# Fitting a Nanobody to an FeS Cluster Biogenesis Protein

The site on this FeS cluster biogenesis domain-containing protein from Listeriaceae poses a mixed chemical problem. Aromatic and aliphatic side chains lie beside charged ones, across both helix and strand, so a binder must cover greasy surface while accommodating polar groups.

Target sequence: MNLTFTPAAIRRIELLRGYLPGRLHLDYSTEGCVCENSGIFRLRLVTEPTSEDIEFTSNLGPILIKKWTAVFLEEALTIDFNPKTTALILKSTGQYYNQNLLFADTAGNFIYPNIT

Starting nanobody: EVQLVESGGGLVQPGGSLRLSCAASRFSIYDYYLYWVRQAPGKGLEWVSEIEAGTGITKYPDSVKGRFTISRDNAKNTLYLQMNSLRPEDTAVYYCAAVYVSPIGTGLESVAAYRGQGTLVTVSS

Modelled complex:
């Protein structure tokens, strides 16, 4: 399993993250509006991996993921950036997993640009 | 070449039971974390059981704890899910899955994950 960040996605992630500490986690969450019980992938900073986390390879270094969610991802993944929508995208060659991939800090708050 | 094949799905009435099987081929399950994961129609994925095949240690979420039992037979290279006291909300496609995690040095890990095609379980009167 491997994750590639496009150059545009790298620039966006670095802009959003700034100096925020933590490890990148590719997170499958059913939290939020649980009335639909829908799950969505997101990108998150975490300070400590749990016993359920494993590491996989990316061009930004190792990425954390929970073991069970790895079974639903294809072997080669891409995170891209759509400048028209200003959204990160998680995809493979064959499908889109999330066309509005949100990025959260270690507290779980979404990170937005130019918030000073 | 690596395959996981689920069987045992079908239509069952509420309160009923089903036993799912998952036959693995071209790899030994012994070194794997094994899972049953389900997806209800139009819903997200939900993990429903885990077993470490080598140790037999099991884990369950609260939604199925006490009703579902994961087991394996290492000699038959097969994973099982016994589902009891079934409810309409248990209606889903059930996937078996295997995750192999191996160190490759310097704290990095190699990950290989496989899943089957799924088997449909319908709980309806």
């Amino acid at each position: 399993m491997n994750l590639t960040f496009t150059p545009a996605a790298i620039r966006r992630i670095e802009l959003l993250r700034g100096y925020l500490p933590g490890r990148l986690h590719l997170d499958y969450s059913t939290e939020g509006c649980v009335c639909e019980n829908s799950g969505i992938f997101r990108l998150r900073l975490v300070t400590e991996p749990t016993s359920e986390d494993i590491e996989f390879t990316s061009n930004l270094g190792p990425i954390l993921i929970k073991k069970w969610t790895a079974v639903f991802l294809e072997e080669a993944l891409t995170i891209d950036f759509n400048p028209k929508t200003t959204a990160l995208i998680l995809k493979s060659t064959g499908q889109y997993y999330n066309q509005n991939l949100l990025f959260a800090d270690t507290a779980g708050n979404f990170i937005y640009p130019n918030i000073t | 070449e690596v395959q996981l094949v689920e069987s045992g799905g079908g239509l069952v009435q509420p309160g009923g039971s089903l036993r799912l099987s998952c036959a693995a081929s071209r790899f030994s399950i012994y070194d794997y974390y094994l899972y049953w994961v389900r997806q209800a129609p139009g819903k997200g994925l939900e993990w429903v059981s885990e077993i470490e095949a080598g140790t037999g240690i099991t884990k369950y979420p609260d939604s199925v704890k006490g009703r579902f039992t994961i087991s394996r037979d290492n000699a038959k290279n097969t994973l099982y899910l016994q589902m009891n006291s079934l409810r309409p909300e248990d209606t889903a496609v059930y996937y078996c899955a295997a995750v192999y995690v191996s160190p490759i040095g310097t704290g990095l890990e190699s990950v290989a994950a496989y899943r089957g095609q799924g088997t449909l379980v319908t709980v309806s009167s």

All structures and binding effects described here are computed, not measured. Numbering is sequential along each chain, without an antibody scheme, and residues belong to the binder unless marked as the target's.

Initially, framework residues V37, L45 and W47 surround target W68, while CDR3 reaches target I54, E55 and V71. Each round modifies the template, the best design so far.

## Round 1: Y33->H/G107->L

The predicted outcome for Y33->H/G107->L, relative to the template, is a wash. Histidine in CDR1 rests against target K67 as tyrosine does. In CDR3, L107 reaches target P62, whereas glycine only grazes target E55. Neither change is kept.

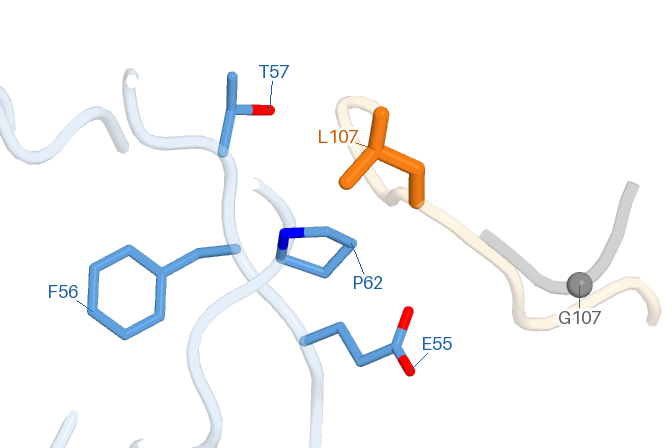
G107->L, with the old binder overlaid on the new pose, shows the old residue in gray, the new in orange, and target E55, F56, T57 and P62 in blue. In every panel, a dashed line is a polar contact in that particular model; the text counts only contacts that most of the models share.

## Round 2: D31->E/E109->R

D31->E/E109->R merits a look because it improves predicted binding. In CDR3, position 109 trades a hydrogen bond to the backbone of target E55 for packing against that residue and a hydrogen bond to target T57. L108 gains a backbone bond with target E55, although V111 and A113 each lose a contact. Position 31 has no steady contact, suggesting that the gain arises in CDR3. Both changes enter the template.

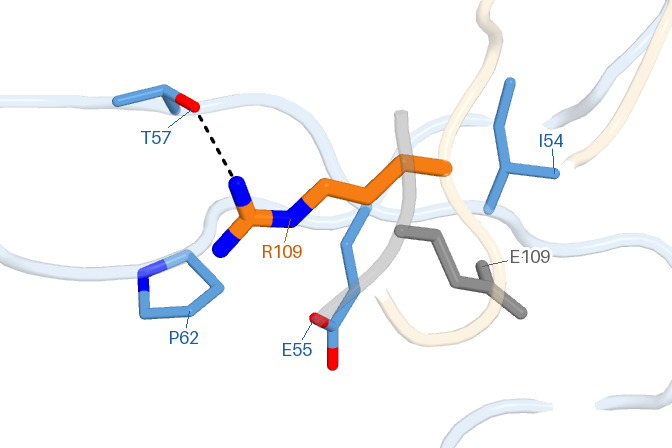
E109->R beside target I54, E55, T57 and P62.

## Round 3: Y35->W/A97->I/Y114->W

Following Y35->W/A97->I/Y114->W, the nanobody is predicted to bind far more weakly. In the template, Y35 lies against target K67 and W68, A97 meets target V71, and Y114 brushes that valine. Three larger side chains may crowd the helical patch, but no reliable pose emerges to confirm this. The template stands.

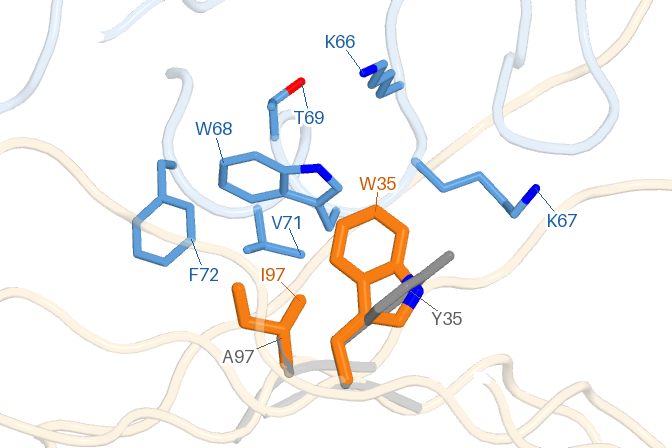
Y35->W/A97->I overlaid on the earlier pose, near target K67, W68, V71 and F72.

## Round 4: R109->V/A113->L

With R109->V/A113->L in place, the modelled binder appears to match the template. Valine gives up arginine's contacts, and L108 loses its backbone bond. Meanwhile, L113 covers target A70 as well as V71, and V99 and V111 regain packing. Nonpolar gains may offset polar losses, and neither change is retained.

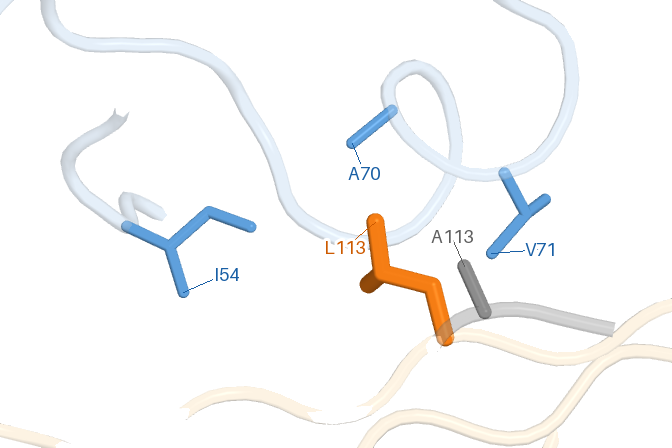
A113->L beside target I54, A70 and V71.

## Round 5: V101->K/L108->V

Under V101->K/L108->V, predicted affinity falls sharply, and the binder cannot be placed with confidence. Lysine would bring positive charge to where V101 touches target I54 and K67, while a branched valine might disturb the backbone bond from position 108 to target E55. Either could be responsible, and both are dropped.

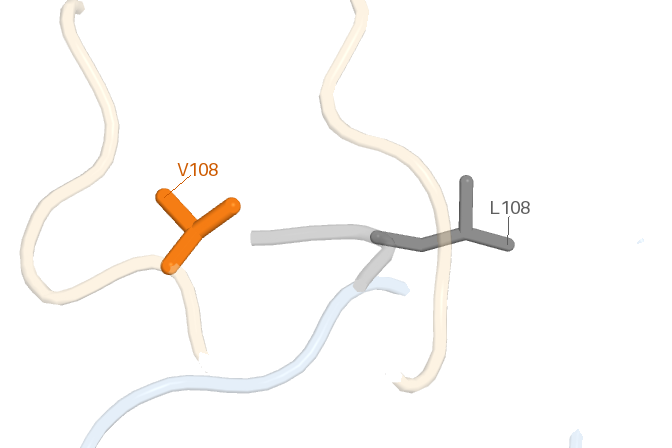
L108->V overlaid on the earlier pose, with no target residue near enough to draw.

## Round 6: I57->T/R109->E/S110->L

The computed outcome for I57->T/R109->E/S110->L is a gain over the template. Where serine only skims the surface, L110 settles against target M1 and I54 and bonds backbone to backbone with target E55. This plausibly outweighs losing arginine's bond to target T57. V99 also regains target K67, while binder position 57, in CDR2, still has no steady contact. All three changes carry forward.

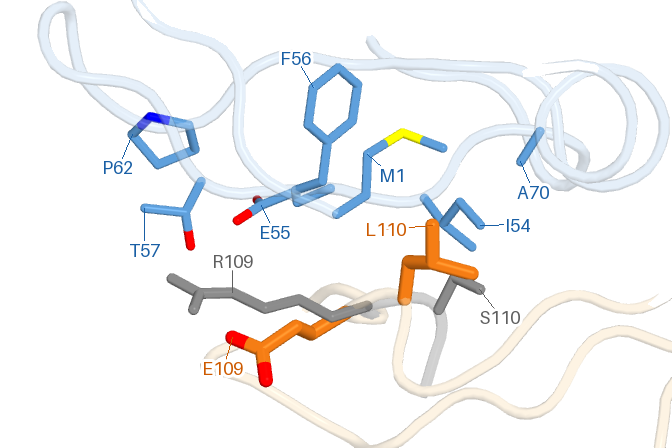
R109->E/S110->L near target M1, I54, E55 and T57.

## Round 7: E50->R/V99->D/L108->Y

E50->R/V99->D/L108->Y deserves attention because it severely impairs predicted binding. The changes reverse a CDR2 charge, put a carboxylate where V99 meets target K67, and enlarge the residue lying on target I54. Burying charge may be costly, but without a dependable pose the cause stays open. The template is unchanged.

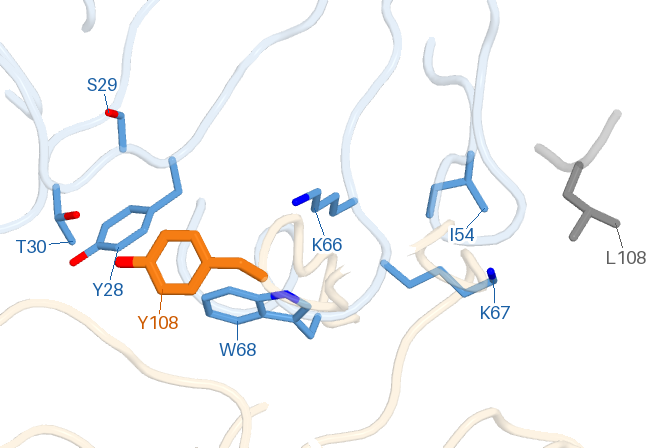
L108->Y overlaid on the earlier pose, near target Y28, I54, K67 and W68.

## Round 8: Y33->D/L108->Y

Following Y33->D/L108->Y, binding is expected to be weaker. D33 replaces aromatic packing on target K67 with a salt bridge. Y108 keeps its backbone bond but leaves target I54, and L110 loses target M1 and its own backbone bond. Binder E52 also approaches the like-charged target E52. These costs apparently exceed the value of the salt bridge and new framework hydrogen bonds, and the pair is discarded.

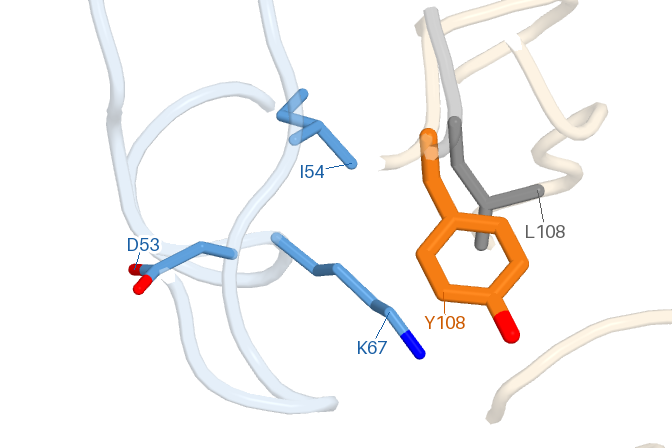
L108->Y beside target D53, I54 and K67.

## Round 9: V101->L/I104->Y

With V101->L/I104->Y in CDR3, the binder is predicted to underperform the template. L101 touches target K67 in addition to I54, but Y104 loses isoleucine's light contact with target E55. The backbone bond from L110 to target E55 also disappears, perhaps because the added bulk shifts the loop. Neither change is kept.

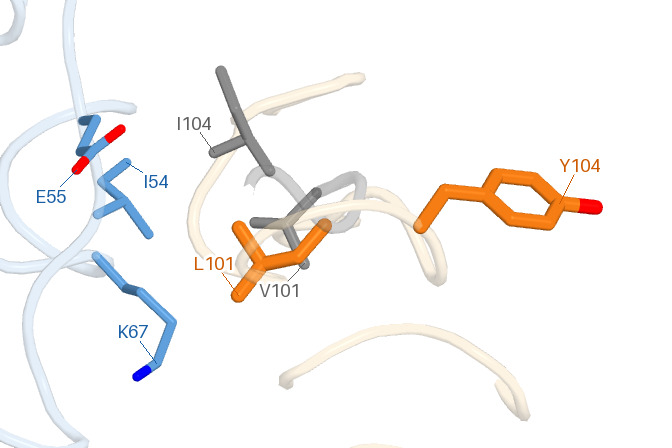
V101->L/I104->Y with target I54, E55 and K67.

## Round 10: L110->Y/Y114->H

Under L110->Y/Y114->H, computed affinity goes up. Y110 preserves leucine's contacts, extends to target A70 and E75, and forms a hydrogen bond with the latter. A ring tipped with a hydroxyl suits a nonpolar patch bordered by an acid. V99 loses target K67, and position 114 still only brushes target V71, so Y110 is the likelier contributor. Both changes join the template.

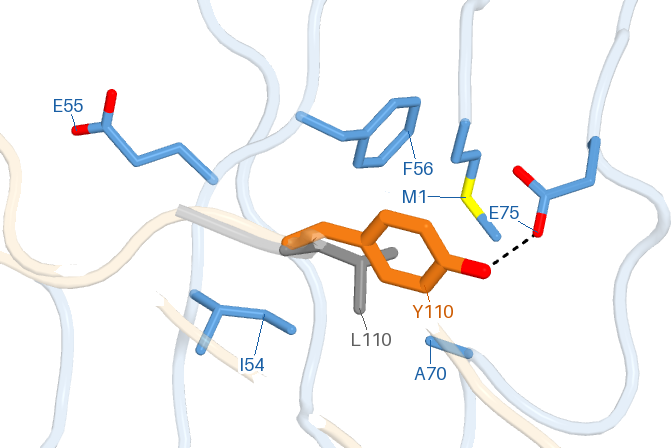
L110->Y among target M1, I54, E55, A70 and E75.

## Round 11: L108->I/E109->R

For L108->I/E109->R, the predicted outcome against the template is a loss. Isoleucine retains the packing on target I54 and the backbone bond to target E55, while position 109 remains peripheral. The contacts do not explain the result, and the template stands.

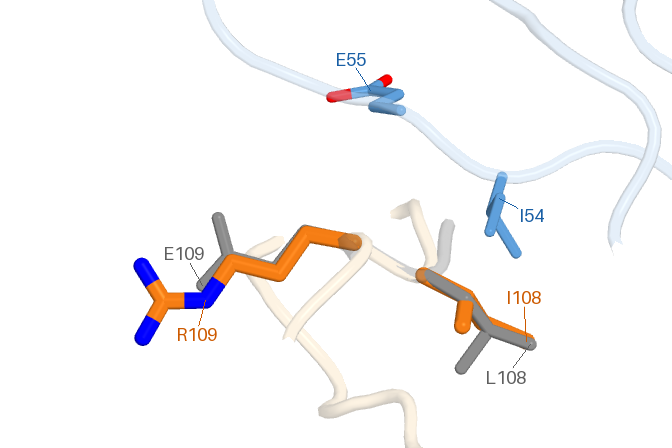
L108->I/E109->R beside target I54 and E55.

## Round 12: L108->E/E109->R

L108->E/E109->R is instructive because it leaves predicted binding about where it is. E108 keeps the backbone bond and exchanges packing on target I54 for a salt bridge with target K67, while R109 leans on target E55. The trade seems even and is not adopted.

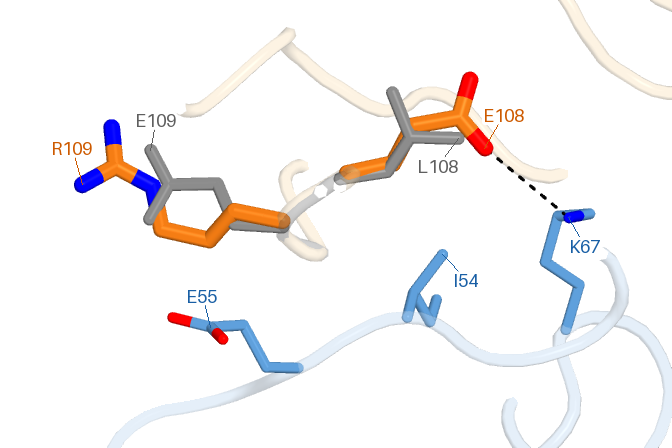
L108->E/E109->R beside target I54, E55 and K67.

## Round 13: E31->D/E50->K/L108->E

Following E31->D/E50->K/L108->E, modelled binding is far weaker. Whereas E50 only grazes target K67, K50 forms a salt bridge with target E52, which Y35 also engages. However, position 108 disengages, and Y110 loses target M1, I54 and its backbone bond. Position 31 stays out of contact. The new ion pair may draw the binder into a pose that unseats CDR3. Nothing is carried forward.

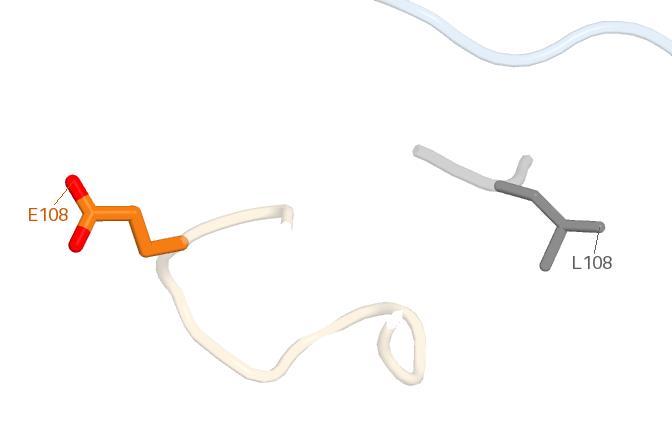
L108->E, with the old binder overlaid on the new pose and no target residue within drawing range.

## Round 14: Y30->R/E50->K/L108->E

With Y30->R/E50->K/L108->E in place, predicted binding falls short of the template's. Position 30 in CDR1 has no steady contact before or after. K50 again pairs with target E52, and positions 108 and 110 lose the same contacts, leaving the milder decline unexplained. Since E108 is tolerated in round 12, suspicion falls on K50, though it is not tested alone. The template remains.

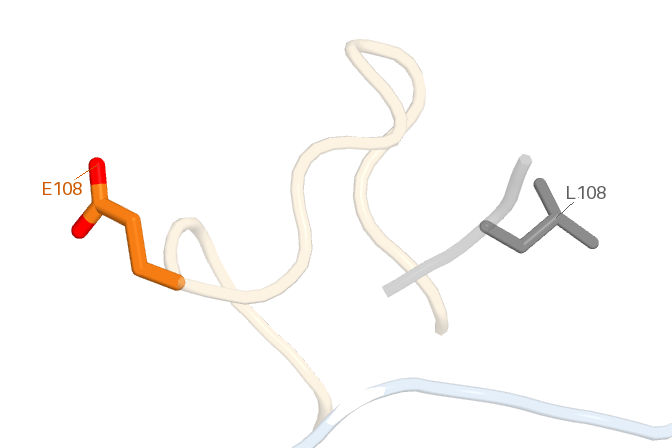
L108->E, with the old binder superimposed on the new pose and no target residue close enough to show.

## Round 15: G105->E/L108->E/E109->R

Under G105->E/L108->E/E109->R, predicted affinity holds steady. E108 again swaps target I54 for a salt bridge with target K67 while keeping its backbone bond. Position 105 finds no steady partner, and R109 only skims target E55. The changes are not kept.

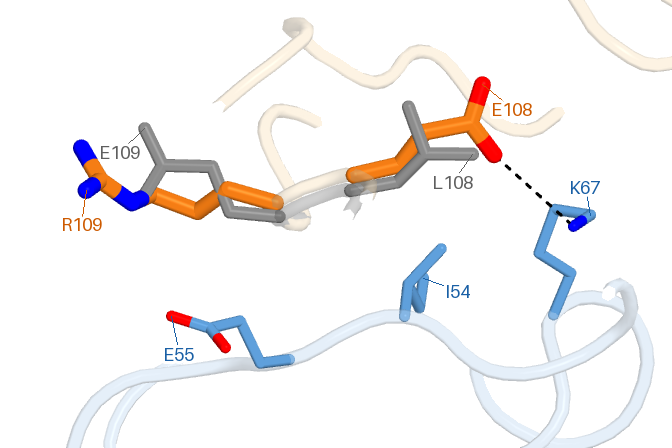
L108->E/E109->R near target I54, E55 and K67.

## The resulting design

The best design overall comes from round 10: EVQLVESGGGLVQPGGSLRLSCAASRFSIYEYYLYWVRQAPGKGLEWVSEIEAGTGTTKYPDSVKGRFTISRDNAKNTLYLQMNSLRPEDTAVYYCAAVYVSPIGTGLEYVAAHRGQGTLVTVSS

It differs from the start by D31->E/I57->T/S110->Y/Y114->H. Its predicted binding is far better, with moderate confidence in the modelled interface.

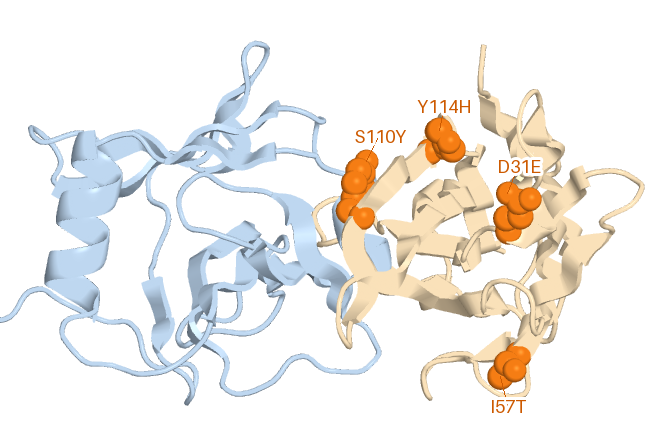
The final complex, with the target pale blue, the binder pale orange and the changed side chains as orange spheres.

## What this target wants

The predictions favor a nonpolar and aromatic cover for the helical patch. V37, L45, W47 and Y95, which no round varies, enclose target W68 and F72. Y33 and Y35 lie against target K67, while A97, A113 and R115 meet target V71.

At the strand, they favor backbone hydrogen bonds from positions 108 and 110 to target E55, with a compact valine at 101 against target I54. Tyrosine appears best among the residues tried at 110, combining packing with a bond to target E75. Position 108 accepts leucine, or glutamate alongside R109, and position 109 shows no consistent charge preference.

The predictions disfavor combinations that enlarge positions 35, 97 and 114 together, charge 99 or 101, make 50 positive, or put valine, isoleucine or tyrosine at 108. Variants that lose the backbone bond at 110 all have weaker predicted binding, even when they gain a salt bridge.